Finding a grip on a greasy, positively edged protein surface

The site we looked at posed a mixed chemical problem. Its middle was oily, built from leucine, phenylalanine and methionine side chains that would rather be buried than face water. Around that middle lay polar groups and positively charged arginines, which lose contact with water when a partner covers them and need something in return. A binder here had to be greasy in one place and polar a few ångströms away.

The target was a lipid/polyisoprenoid-binding YceI-like domain-containing protein from Saccharomonospora, and the binder was a minibinder of three helices. The structures were computer models, and the direction of every change in binding was likewise computed, with no measurement to confirm it.

Target sequence: MSTSHPEITGIQFPAEGKYRIVPGRSTVSFTTSHLFGLGKVRGSFRIEDGLIHVADPVGGSSARATIAAASVDTGNSTRDSMLRSPTYLDATAHPHITFASDRLEESEGALLLHGTLTVRESTAPVQLRVDSSEADATTVRLTASCRIDRYAFAITAMKAMTGRWQTMLLDVTAERD

Starting binder sequence: SLREELFKYLVAYFEQDAHEYSNEEKIEIYKKIKEKIDKLPKEEVIKLIKWAKKYFELQKKNR

The two are predicted to dock like this:
């Protein structure tokens, strides 16, 4: 009987082990507002690498990932250049955005991955909701979401022109190491 | 005026990403941009004009 993890619709837990994120089959997308909240900006980042460790019991599972700060792409090259600048991401000085977690929790039918995100010089807690997971013997594909408060990373510039909250959508494919 | 200058800059900035909006939606957004600018303290208007000049100078340099 499989009682080492919760039963959650749309979630298949992969076998215990290590799975390496496949950057070319994974996306990190975001949406935020701009212009006094009157418009929307959609964009993406590239994952450089990552590792998912599925544990038994599954609550002890862990993950890490590295995202290229300079890879920000909102479809507007001028805005992307400004986002890479010291006013925002400061991507030359801080080329890596990093995520780390070591706790997976079921709460009220939701699967939550608790971790920390480091952007520039700031580290803040983040809670990823795992929205779906498909797994076979060698591969897991999952989707996850969260909201990121840029003020938690001391990125507080231009409140009229840049939304405070970023809605993140992740679509991650990882292969058994 | 400073507020008219800011309005022109912010409309120009919005128009770069405005392909998904209908004409009716655009007109409503322009009205709201003006309303937001009119309520800003003068020092915030000046700060946003400086931002807009930097944005458009960078765009021009990258062409």
């Amino acid at each position: 009987m499989s009682t080492s993890h919760p039963e959650i619709t749309g979630i298949q837990f992969p076998a215990e082990g290590k799975y390496r994120i496949v950057p070319g089959r994974s996306t990190v997308s975001f949406t935020t507002s701009h212009l006094f909240g009157l418009g929307k900006v959609r964009g993406s980042f590239r994952i450089e690498d990552g590792l998912i460790h599925v544990a038994d019991p599954v609550g002890g599972s862990s993950a890490r990932a590295t995202i290229a700060a300079a890879s920000v792409d909102t479809g507007n090259s001028t805005r992307d250049s400004m986002l890479r600048s010291p006013t925002y991401l400061d991507a030359t000085a801080h080329p890596h955005i990093t995520f780390a977690s070591d706790r997976l929790e079921e709460s009220e039918g939701a699967l939550l991955l608790h971790g920390t995100l480091t952007v520039r010089e700031s580290t803040a807690p983040v809670q990823l909701r795992v929205d779906s997971s498909e797994a076979d013997a060698t591969t897991v594909r999952l989707t996850a979401s969260c909201r990121i408060d840029r003020y938690a990373f001391a990125i507080t510039a231009m409140k009229a022109m840049t939304g405070r909250w970023q809605t993140m959508l992740l679509d991650v494919t990882a292969e058994r190491d | 005026s400073l507020r008219e200058e800011l309005f022109k800059y912010l409309v120009a900035y919005f128009e770069q990403d405005a392909h998904e909006y209908s004409n009716e939606e655009k007109i409503e957004i322009y009205k709201k941009i003006k309303e937001k600018i009119d309520k800003l303290p003068k020092e915030e208007v000046i700060k946003l004009i400086k931002w807009a000049k930097k944005y458009f100078e960078l765009q021009k340099k990258n062409r």

In the starting model, the binder's helix 1 placed L10 on the target's L35, F36 and M161, while its Y13 hydrogen-bonded to the target's H34 and R79. Binder residues D17 and E20 formed salt bridges with target R79 and R42. Helix 2 covered target L35, F36 and L38. Helix 3 brought L48, W51, K54, Y55 and L58 to a surface that included target F36, T78, M82, M158, A160 and M161. This design was the first current lead, and each trial changed whichever design held that place.

Trial 1. The mutations were F7->K in helix 1 and L58->I in helix 3. According to the prediction, the double variant bound the target about as well as the current lead, which stayed in place. Binder residue 7 had no steady target contact before or after. At 58, leucine had rested on target M82, and isoleucine kept that contact while also reaching T78. The two side chains are similar in size and greasiness, which probably explains why the swap at 58 was tolerated.

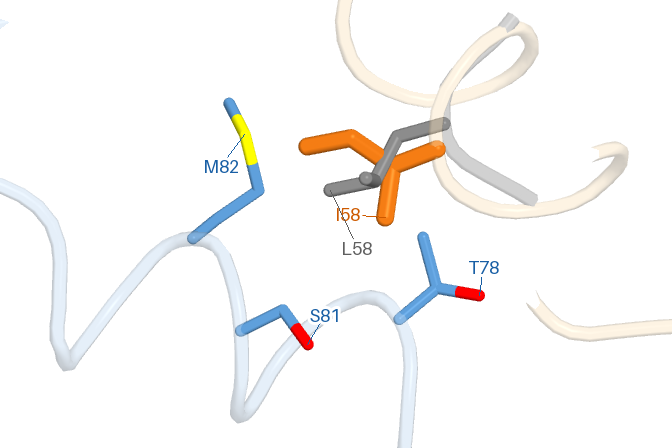
Close-up of L58->I near target residues T78, S81 and M82, with the old side chain in gray, the new one in orange and the target in blue. Each close-up shows one of several predicted models, with close polar atoms joined by dashes; only those that persist from model to model count as bonds in the text.

Trial 2. The mutation was E20->K, in helix 1. With it, the binder's predicted affinity for the target stayed roughly where it was, and the lead was unchanged. The glutamate had formed a salt bridge with target R42, and the lysine made no steady contact. The D17 salt bridge with target R79 and the packing of Y55 on M82 also disappeared from the model. Placing a positive charge near an arginine would normally be expected to cost something, so the contacts do not explain this result.

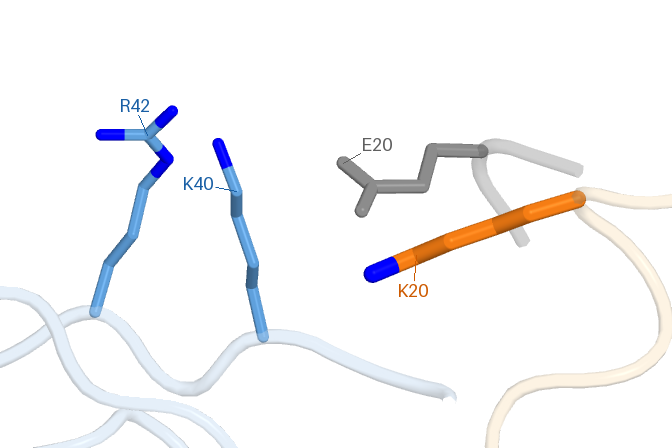
Close-up of E20->K near target residues K40 and R42.

Trial 3. The mutations were I37->Q in helix 2 and K54->P in helix 3. With both in place, engagement with the target was predicted to be severely impaired, so the lead stayed. Binder I37 had made only marginal contact with target F36, while K54 had lain along M82. The model gave no trustworthy placement for either replacement. Proline disrupts helices, so K54->P is a plausible culprit, but the two changes were never separated.

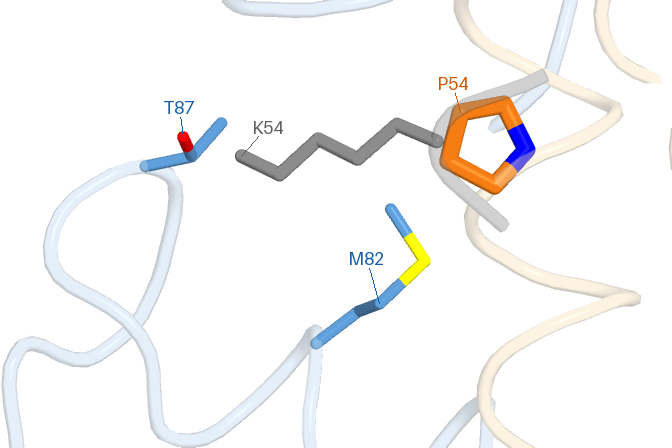
Close-up of K54->P, laid onto the earlier design's pose, near target residues M82 and T87.

Trial 4. The mutations were K36->R in helix 2, with Y55->K and Q59->F in helix 3. The triple variant was thought to be far less able to bind the target, and the lead was kept. Binder K36 had covered target F36, and Q59 had touched T78. Y55 had done more, with a hydrogen bond to N76 and packing on T78, R79 and M82. None of the new side chains could be placed reliably. Losing the tyrosine's ring and gaining a positive charge near R79 may have hurt, although the trial cannot assign blame.

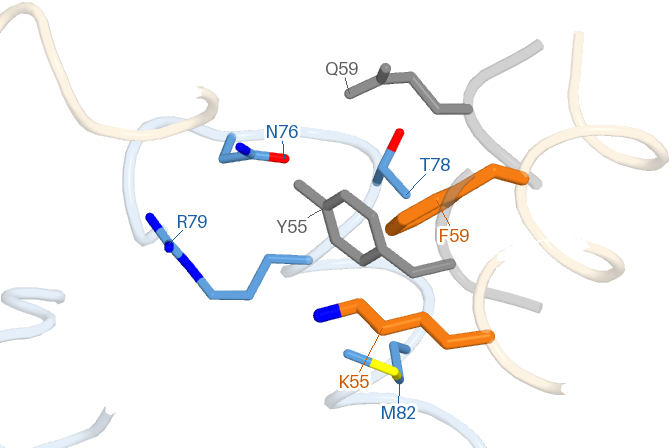
Close-up of Y55->K and Q59->F near target residues N76, T78, R79 and M82.

Trial 5. The mutation was K32->R, in helix 2. For complex formation with the target, the predicted consequence was essentially no difference, and the lead carried on. Lysine had packed on target L38, and arginine did the same. Both side chains are long and positively charged, with a greasy stretch before the charge, which probably makes them interchangeable here.

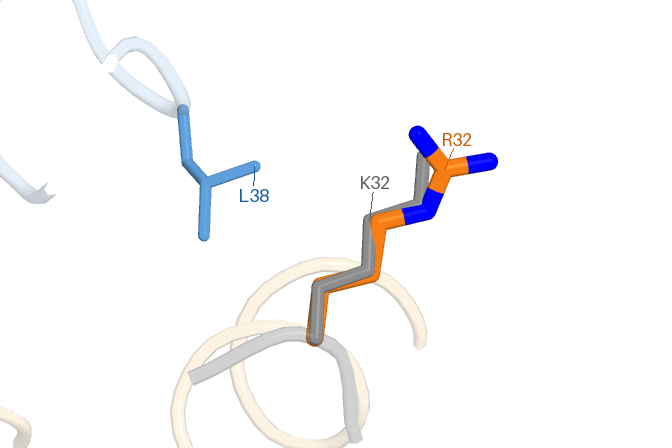
Close-up of K32->R near target residue L38.

Trial 6. The mutations were L48->R and Q59->H, both in helix 3. According to the prediction, this variant bound the target far worse than the current lead, which was retained. Binder L48 had sat against target F36, A160 and M161, and Q59 against T78. Neither new side chain had a dependable position in the model. A charged arginine is poorly suited to such an oily setting, which may account for much of the loss, though Q59->H came along with it.

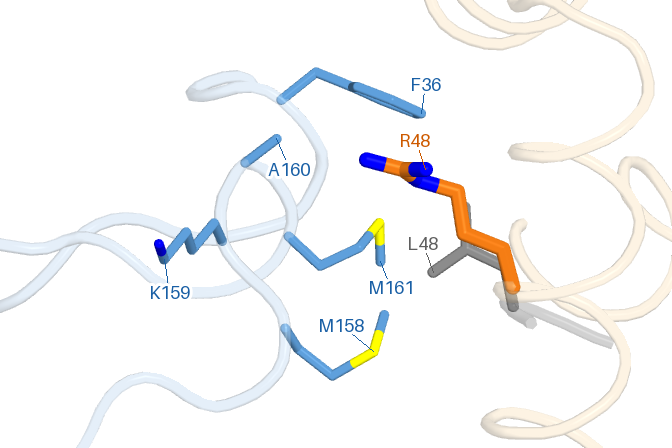
Close-up of L48->R near target residues F36, M158, K159, A160 and M161.

Trial 7. The mutation was Q16->H, in helix 1. With it, the predicted affinity of the binder for the target held about level, so the lead did not change. The glutamine had only grazed target N76, whereas the histidine packed on N76 and hydrogen-bonded to it. Elsewhere, binder N62 gained hydrogen bonds to S81 and to the backbone of S77. Extra polar bonds do not always pay, perhaps because they replace bonds the same groups would make with water.

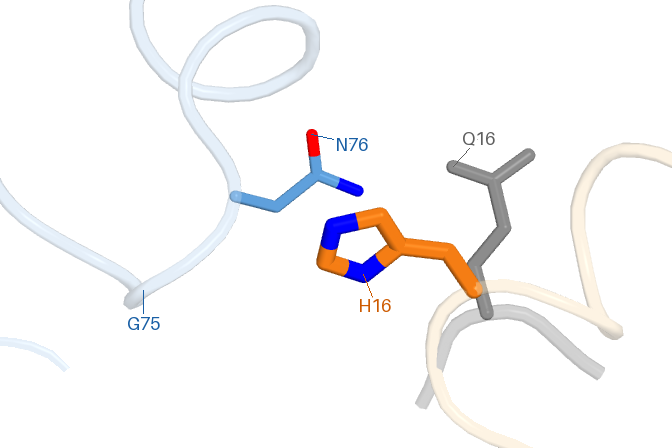
Close-up of Q16->H near target residues G75 and N76.

Trial 8. The mutation was R63->Q, at the binder's last residue. Engagement with the target was predicted to be largely preserved, and the lead stayed as it was. Neither the arginine nor the glutamine made a steady contact with the target. That distance from the interface is the likely reason that removing a positive charge mattered so little.

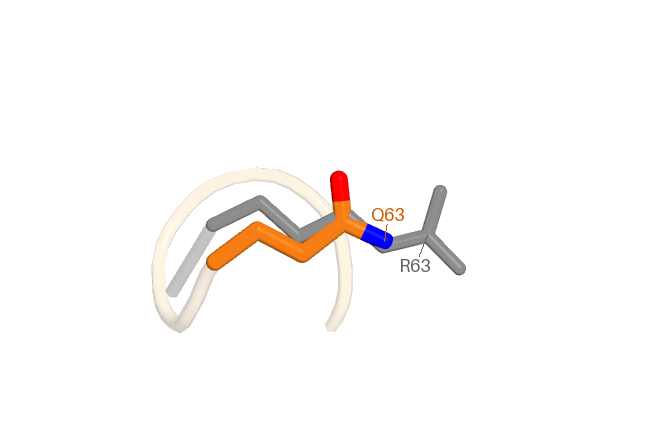
Close-up of R63->Q, with no target residue close enough to be drawn.

Trial 9. The mutations were L10->M in helix 1, L40->M in the loop after helix 2, and L58->F in helix 3. The variant was thought to be about as able to bind the target as before, so the lead remained. M10 kept the contacts with target L35, F36 and M161, and M40 kept F36. F58 held M82 and added S81 and S85. Binder L48, K54 and N62 also gained contacts, with M158, T87 and the backbone of S77. Methionine is greasy and flexible, which may be why it could stand in for leucine.

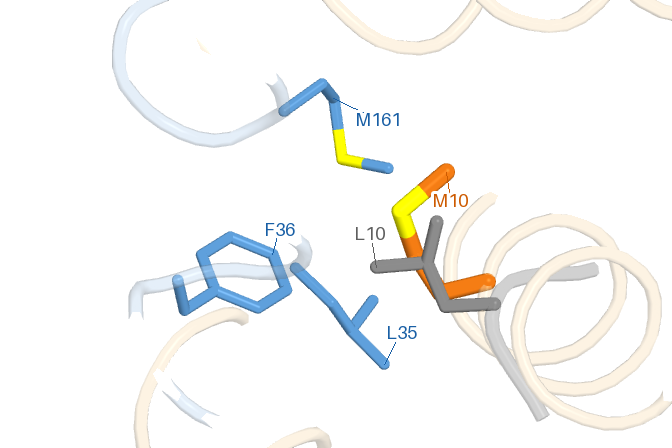
Close-up of L10->M near target residues L35, F36 and M161.

Trial 10. The mutation was W51->R, in helix 3. For complex formation with the target, the predicted consequence was a plain loss, and the lead was kept. The tryptophan had spread over target M82, M158 and M161, while the arginine had no reliable placement. This was a single change, so the loss belongs to it. A likely reason is that a charged chain replaced a broad, greasy ring beside three methionines.

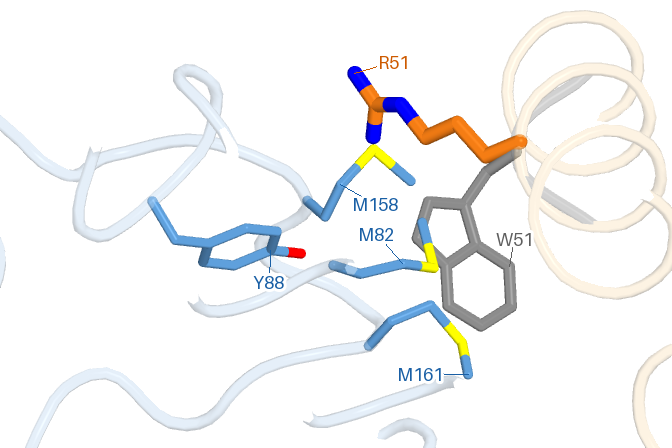
Close-up of W51->R, laid onto the earlier design's pose, near target residues M82, Y88, M158 and M161.

Trial 11. The mutations were D17->N in helix 1 and L48->A in helix 3. According to the prediction, the double variant bound the target better than the current lead, and it became the new lead. Yet the visible contacts mostly shrank. N17 lost the salt bridge with target R79 and merely brushed N76, and A48 kept only a slight touch on M158. Binder Y13, I33 and Y55 each lost a contact, while L58 gained S81. The contacts do not explain the improvement, and the two mutations cannot be judged apart.

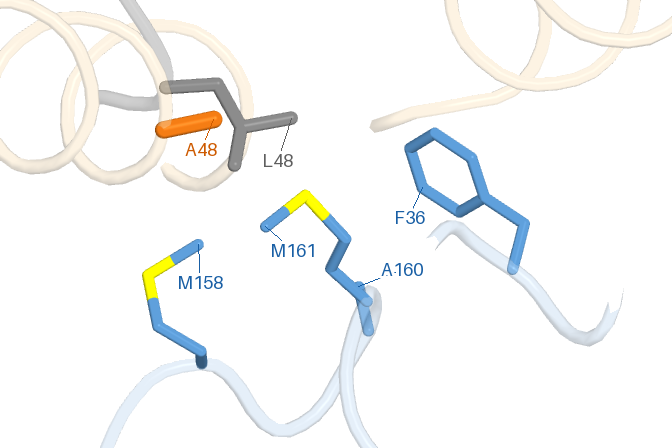
Close-up of L48->A near target residues F36, M158, A160 and M161.

Trial 12. The mutation was N23->D, in the loop between helices 1 and 2. With it, the predicted affinity for the target stayed about where it was, and the lead from trial 11 continued. Neither asparagine nor aspartate touched the target steadily. The added negative charge was probably too far from the interface to matter much.

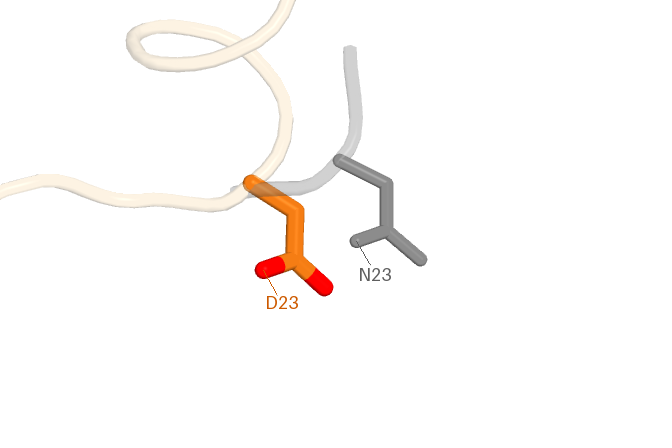
Close-up of N23->D, with no target residue close enough to be drawn.

Trial 13. The mutations were W51->F, F56->Y and L58->K, all in helix 3. Engagement with the target was predicted to be severely impaired, and the lead was unchanged. Binder W51 had packed on target H34, M82, M158 and M161, and L58 on T78 and S81, while F56 had no steady contact. The model offered no firm position for any replacement. Phenylalanine covers less surface than tryptophan, and lysine brings a charge; either could have contributed.

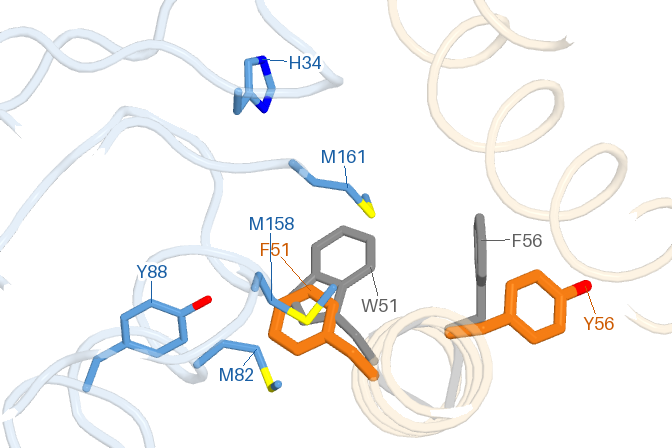
Close-up of W51->F and F56->Y near target residues H34, M82, Y88, M158 and M161.

Trial 14. The mutation was Y55->W, in helix 3. The variant was thought to be about as able to bind the target as the lead, which kept its place. Tyrosine had hydrogen-bonded to target N76 and packed on T78 and M82. Tryptophan gave up that bond and M82 but covered T78 and R79. Binder Y13, I33 and I37 regained or added greasy contacts, while L58 lost T78. A large aromatic ring was retained, which may have compensated for the lost hydrogen bond.

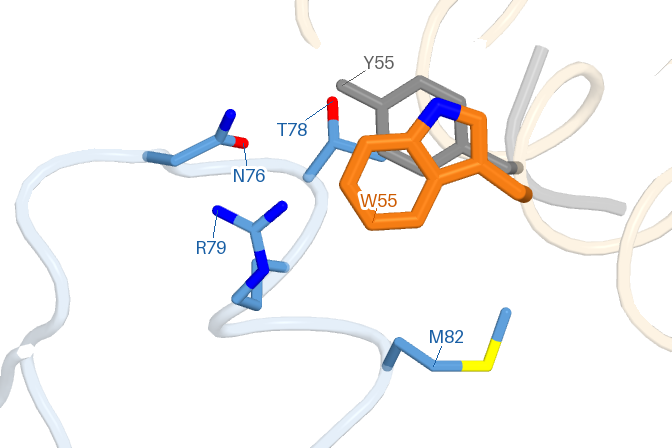
Close-up of Y55->W near target residues N76, T78, R79 and M82.

Trial 15. The mutation was L40->F, in the loop after helix 2. For complex formation with the target, the predicted consequence was a loss, so the lead stayed. The phenylalanine kept leucine's contact with target F36 and even added A160, while binder L58 lost S81. More contact did not mean better binding here. The rigid ring may simply have been too bulky, since the slimmer methionine of trial 9 was tolerated at this position.

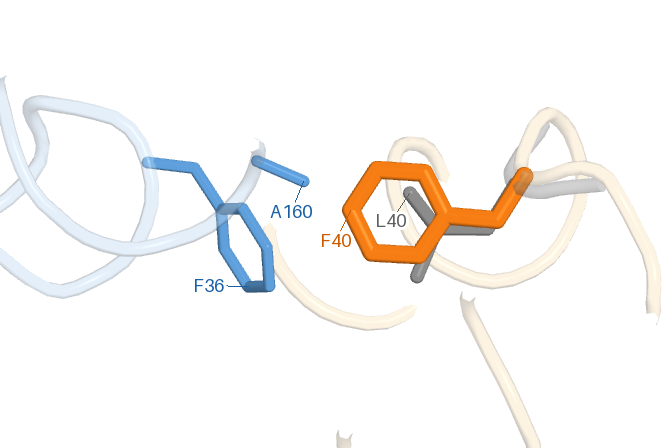
Close-up of L40->F near target residues F36 and A160.

Trial 16. The mutation was F7->K, in helix 1, this time alone and on the lead from trial 11. According to the prediction, the variant bound the target better than that lead and replaced it. Residue 7 still had no steady target contact, and binder L58 lost its touch on S81. The contacts therefore do not explain the gain. An exposed lysine is more at ease in water than an exposed phenylalanine, but that is only a possible reason, and the same change brought no clear benefit alongside L58->I in trial 1.

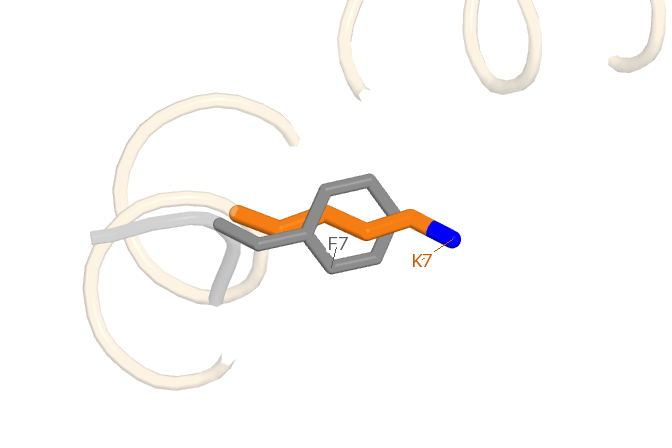
Close-up of F7->K, with no target residue close enough to be drawn.

Trial 17. The mutations were Y13->S in helix 1 and K54->G in helix 3. With both, the predicted affinity for the target fell sharply, and the lead from trial 16 remained. Binder Y13 had hydrogen-bonded to target H34 and R79 and packed on H34, while K54 had covered M82. Neither new residue was placed with confidence. Serine lacks the aromatic ring and glycine has no side chain, so both positions probably lost coverage, in unknown shares.

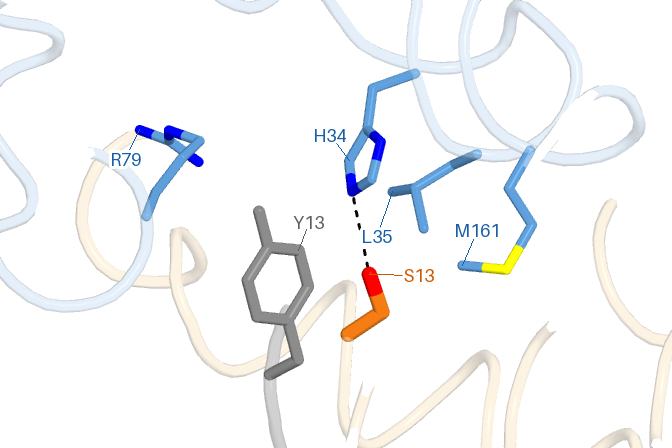
Close-up of Y13->S near target residues H34, L35, R79 and M161.

Trial 18. The mutations were N17->P in helix 1, with I29->F and K36->L in helix 2. Engagement with the target was predicted to be severely impaired, and the lead did not move. Binder N17 had lightly touched target N76 and R79, I29 had barely reached L38, and K36 had packed on F36. All three replacements lacked a credible position. Proline within a helix is the most obvious suspect, but the trial does not isolate it.

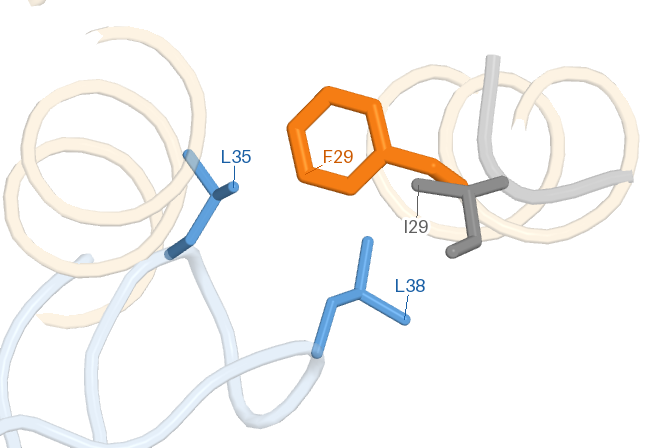
Close-up of I29->F, laid onto the earlier design's pose, near target residues L35 and L38.

Trial 19. The mutations were Y21->F in the loop after helix 1, K36->N in helix 2 and A48->L in helix 3. The variant was thought to be better able to bind the target, and it became the new lead. F21 packed on target L35, L38 and G39, where the tyrosine had made no steady contact. N36 kept F36, and L48, the starting residue restored, again covered F36, A160 and M161. Binder Y13 and I37 gained contacts with M161 and F36. Added greasy coverage is a plausible reason, though credit cannot be divided among the three.

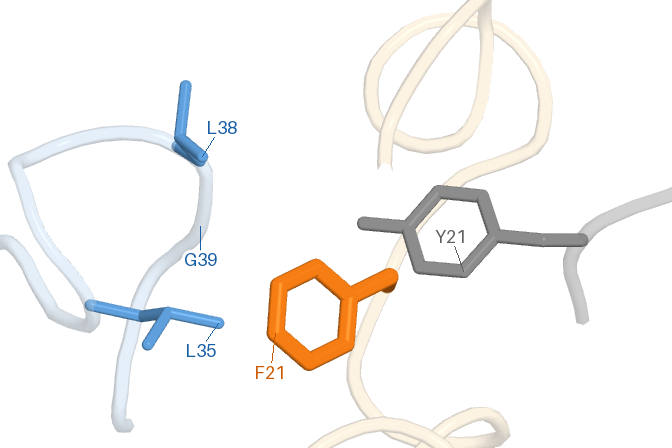
Close-up of Y21->F, with the old binder laid onto the new pose, near target residues L35, L38 and G39.

There the run ended, and the lead from trial 19 was the best design overall. It differed from the start by F7->K, D17->N, Y21->F and K36->N, and was predicted to bind far better. The model was confident in its interface, in which N17 hydrogen-bonded to target N76 and E20 formed a salt bridge with R79.

Final binder sequence: SLREELKKYLVAYFEQNAHEFSNEEKIEIYKKIKENIDKLPKEEVIKLIKWAKKYFELQKKNR

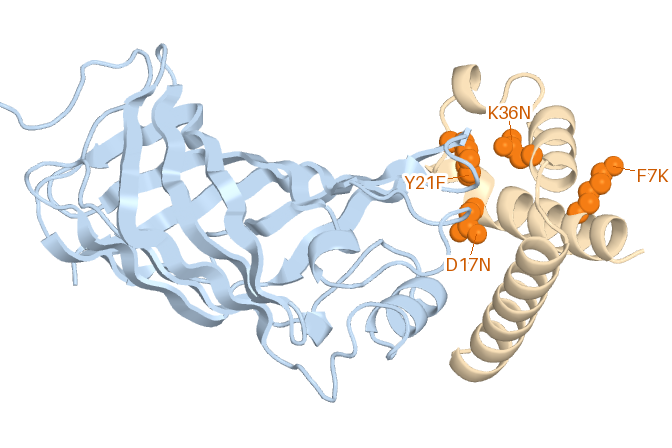
The whole final complex, with the target in pale blue, the binder in pale orange and the side chains that differ from the start as orange spheres.

So what does this target want from a binder? The predictions favored a broad aromatic at 51, over target M82, M158 and M161; arginine there was costly on its own. They also favored an aromatic at 55, where tyrosine and tryptophan came out about equal. Tyrosine at 13 looks valuable for reaching H34 and R79, but it was only ever replaced together with K54.

Around target F36, the predictions favored greasy side chains of moderate size. At 40, leucine or methionine was accepted and phenylalanine was not. At 48, leucine belongs to the best design and alanine appeared in an improved one, while arginine came with a large loss in a paired change. Near L35 and L38, phenylalanine at 21 is promising but unproven alone, and at 32 a long, positively charged chain sufficed.

At the polar edge, asparagine at 17 was part of every improved lead, though its own effect was never isolated. The charge at 20 proved replaceable in the starting design. Lysine at 7 helped in one setting without touching the target, a reminder that contacts are not the whole story.

What to avoid, on these predictions, is a charge among the methionines, and probably proline inside a helix, which twice accompanied a large loss.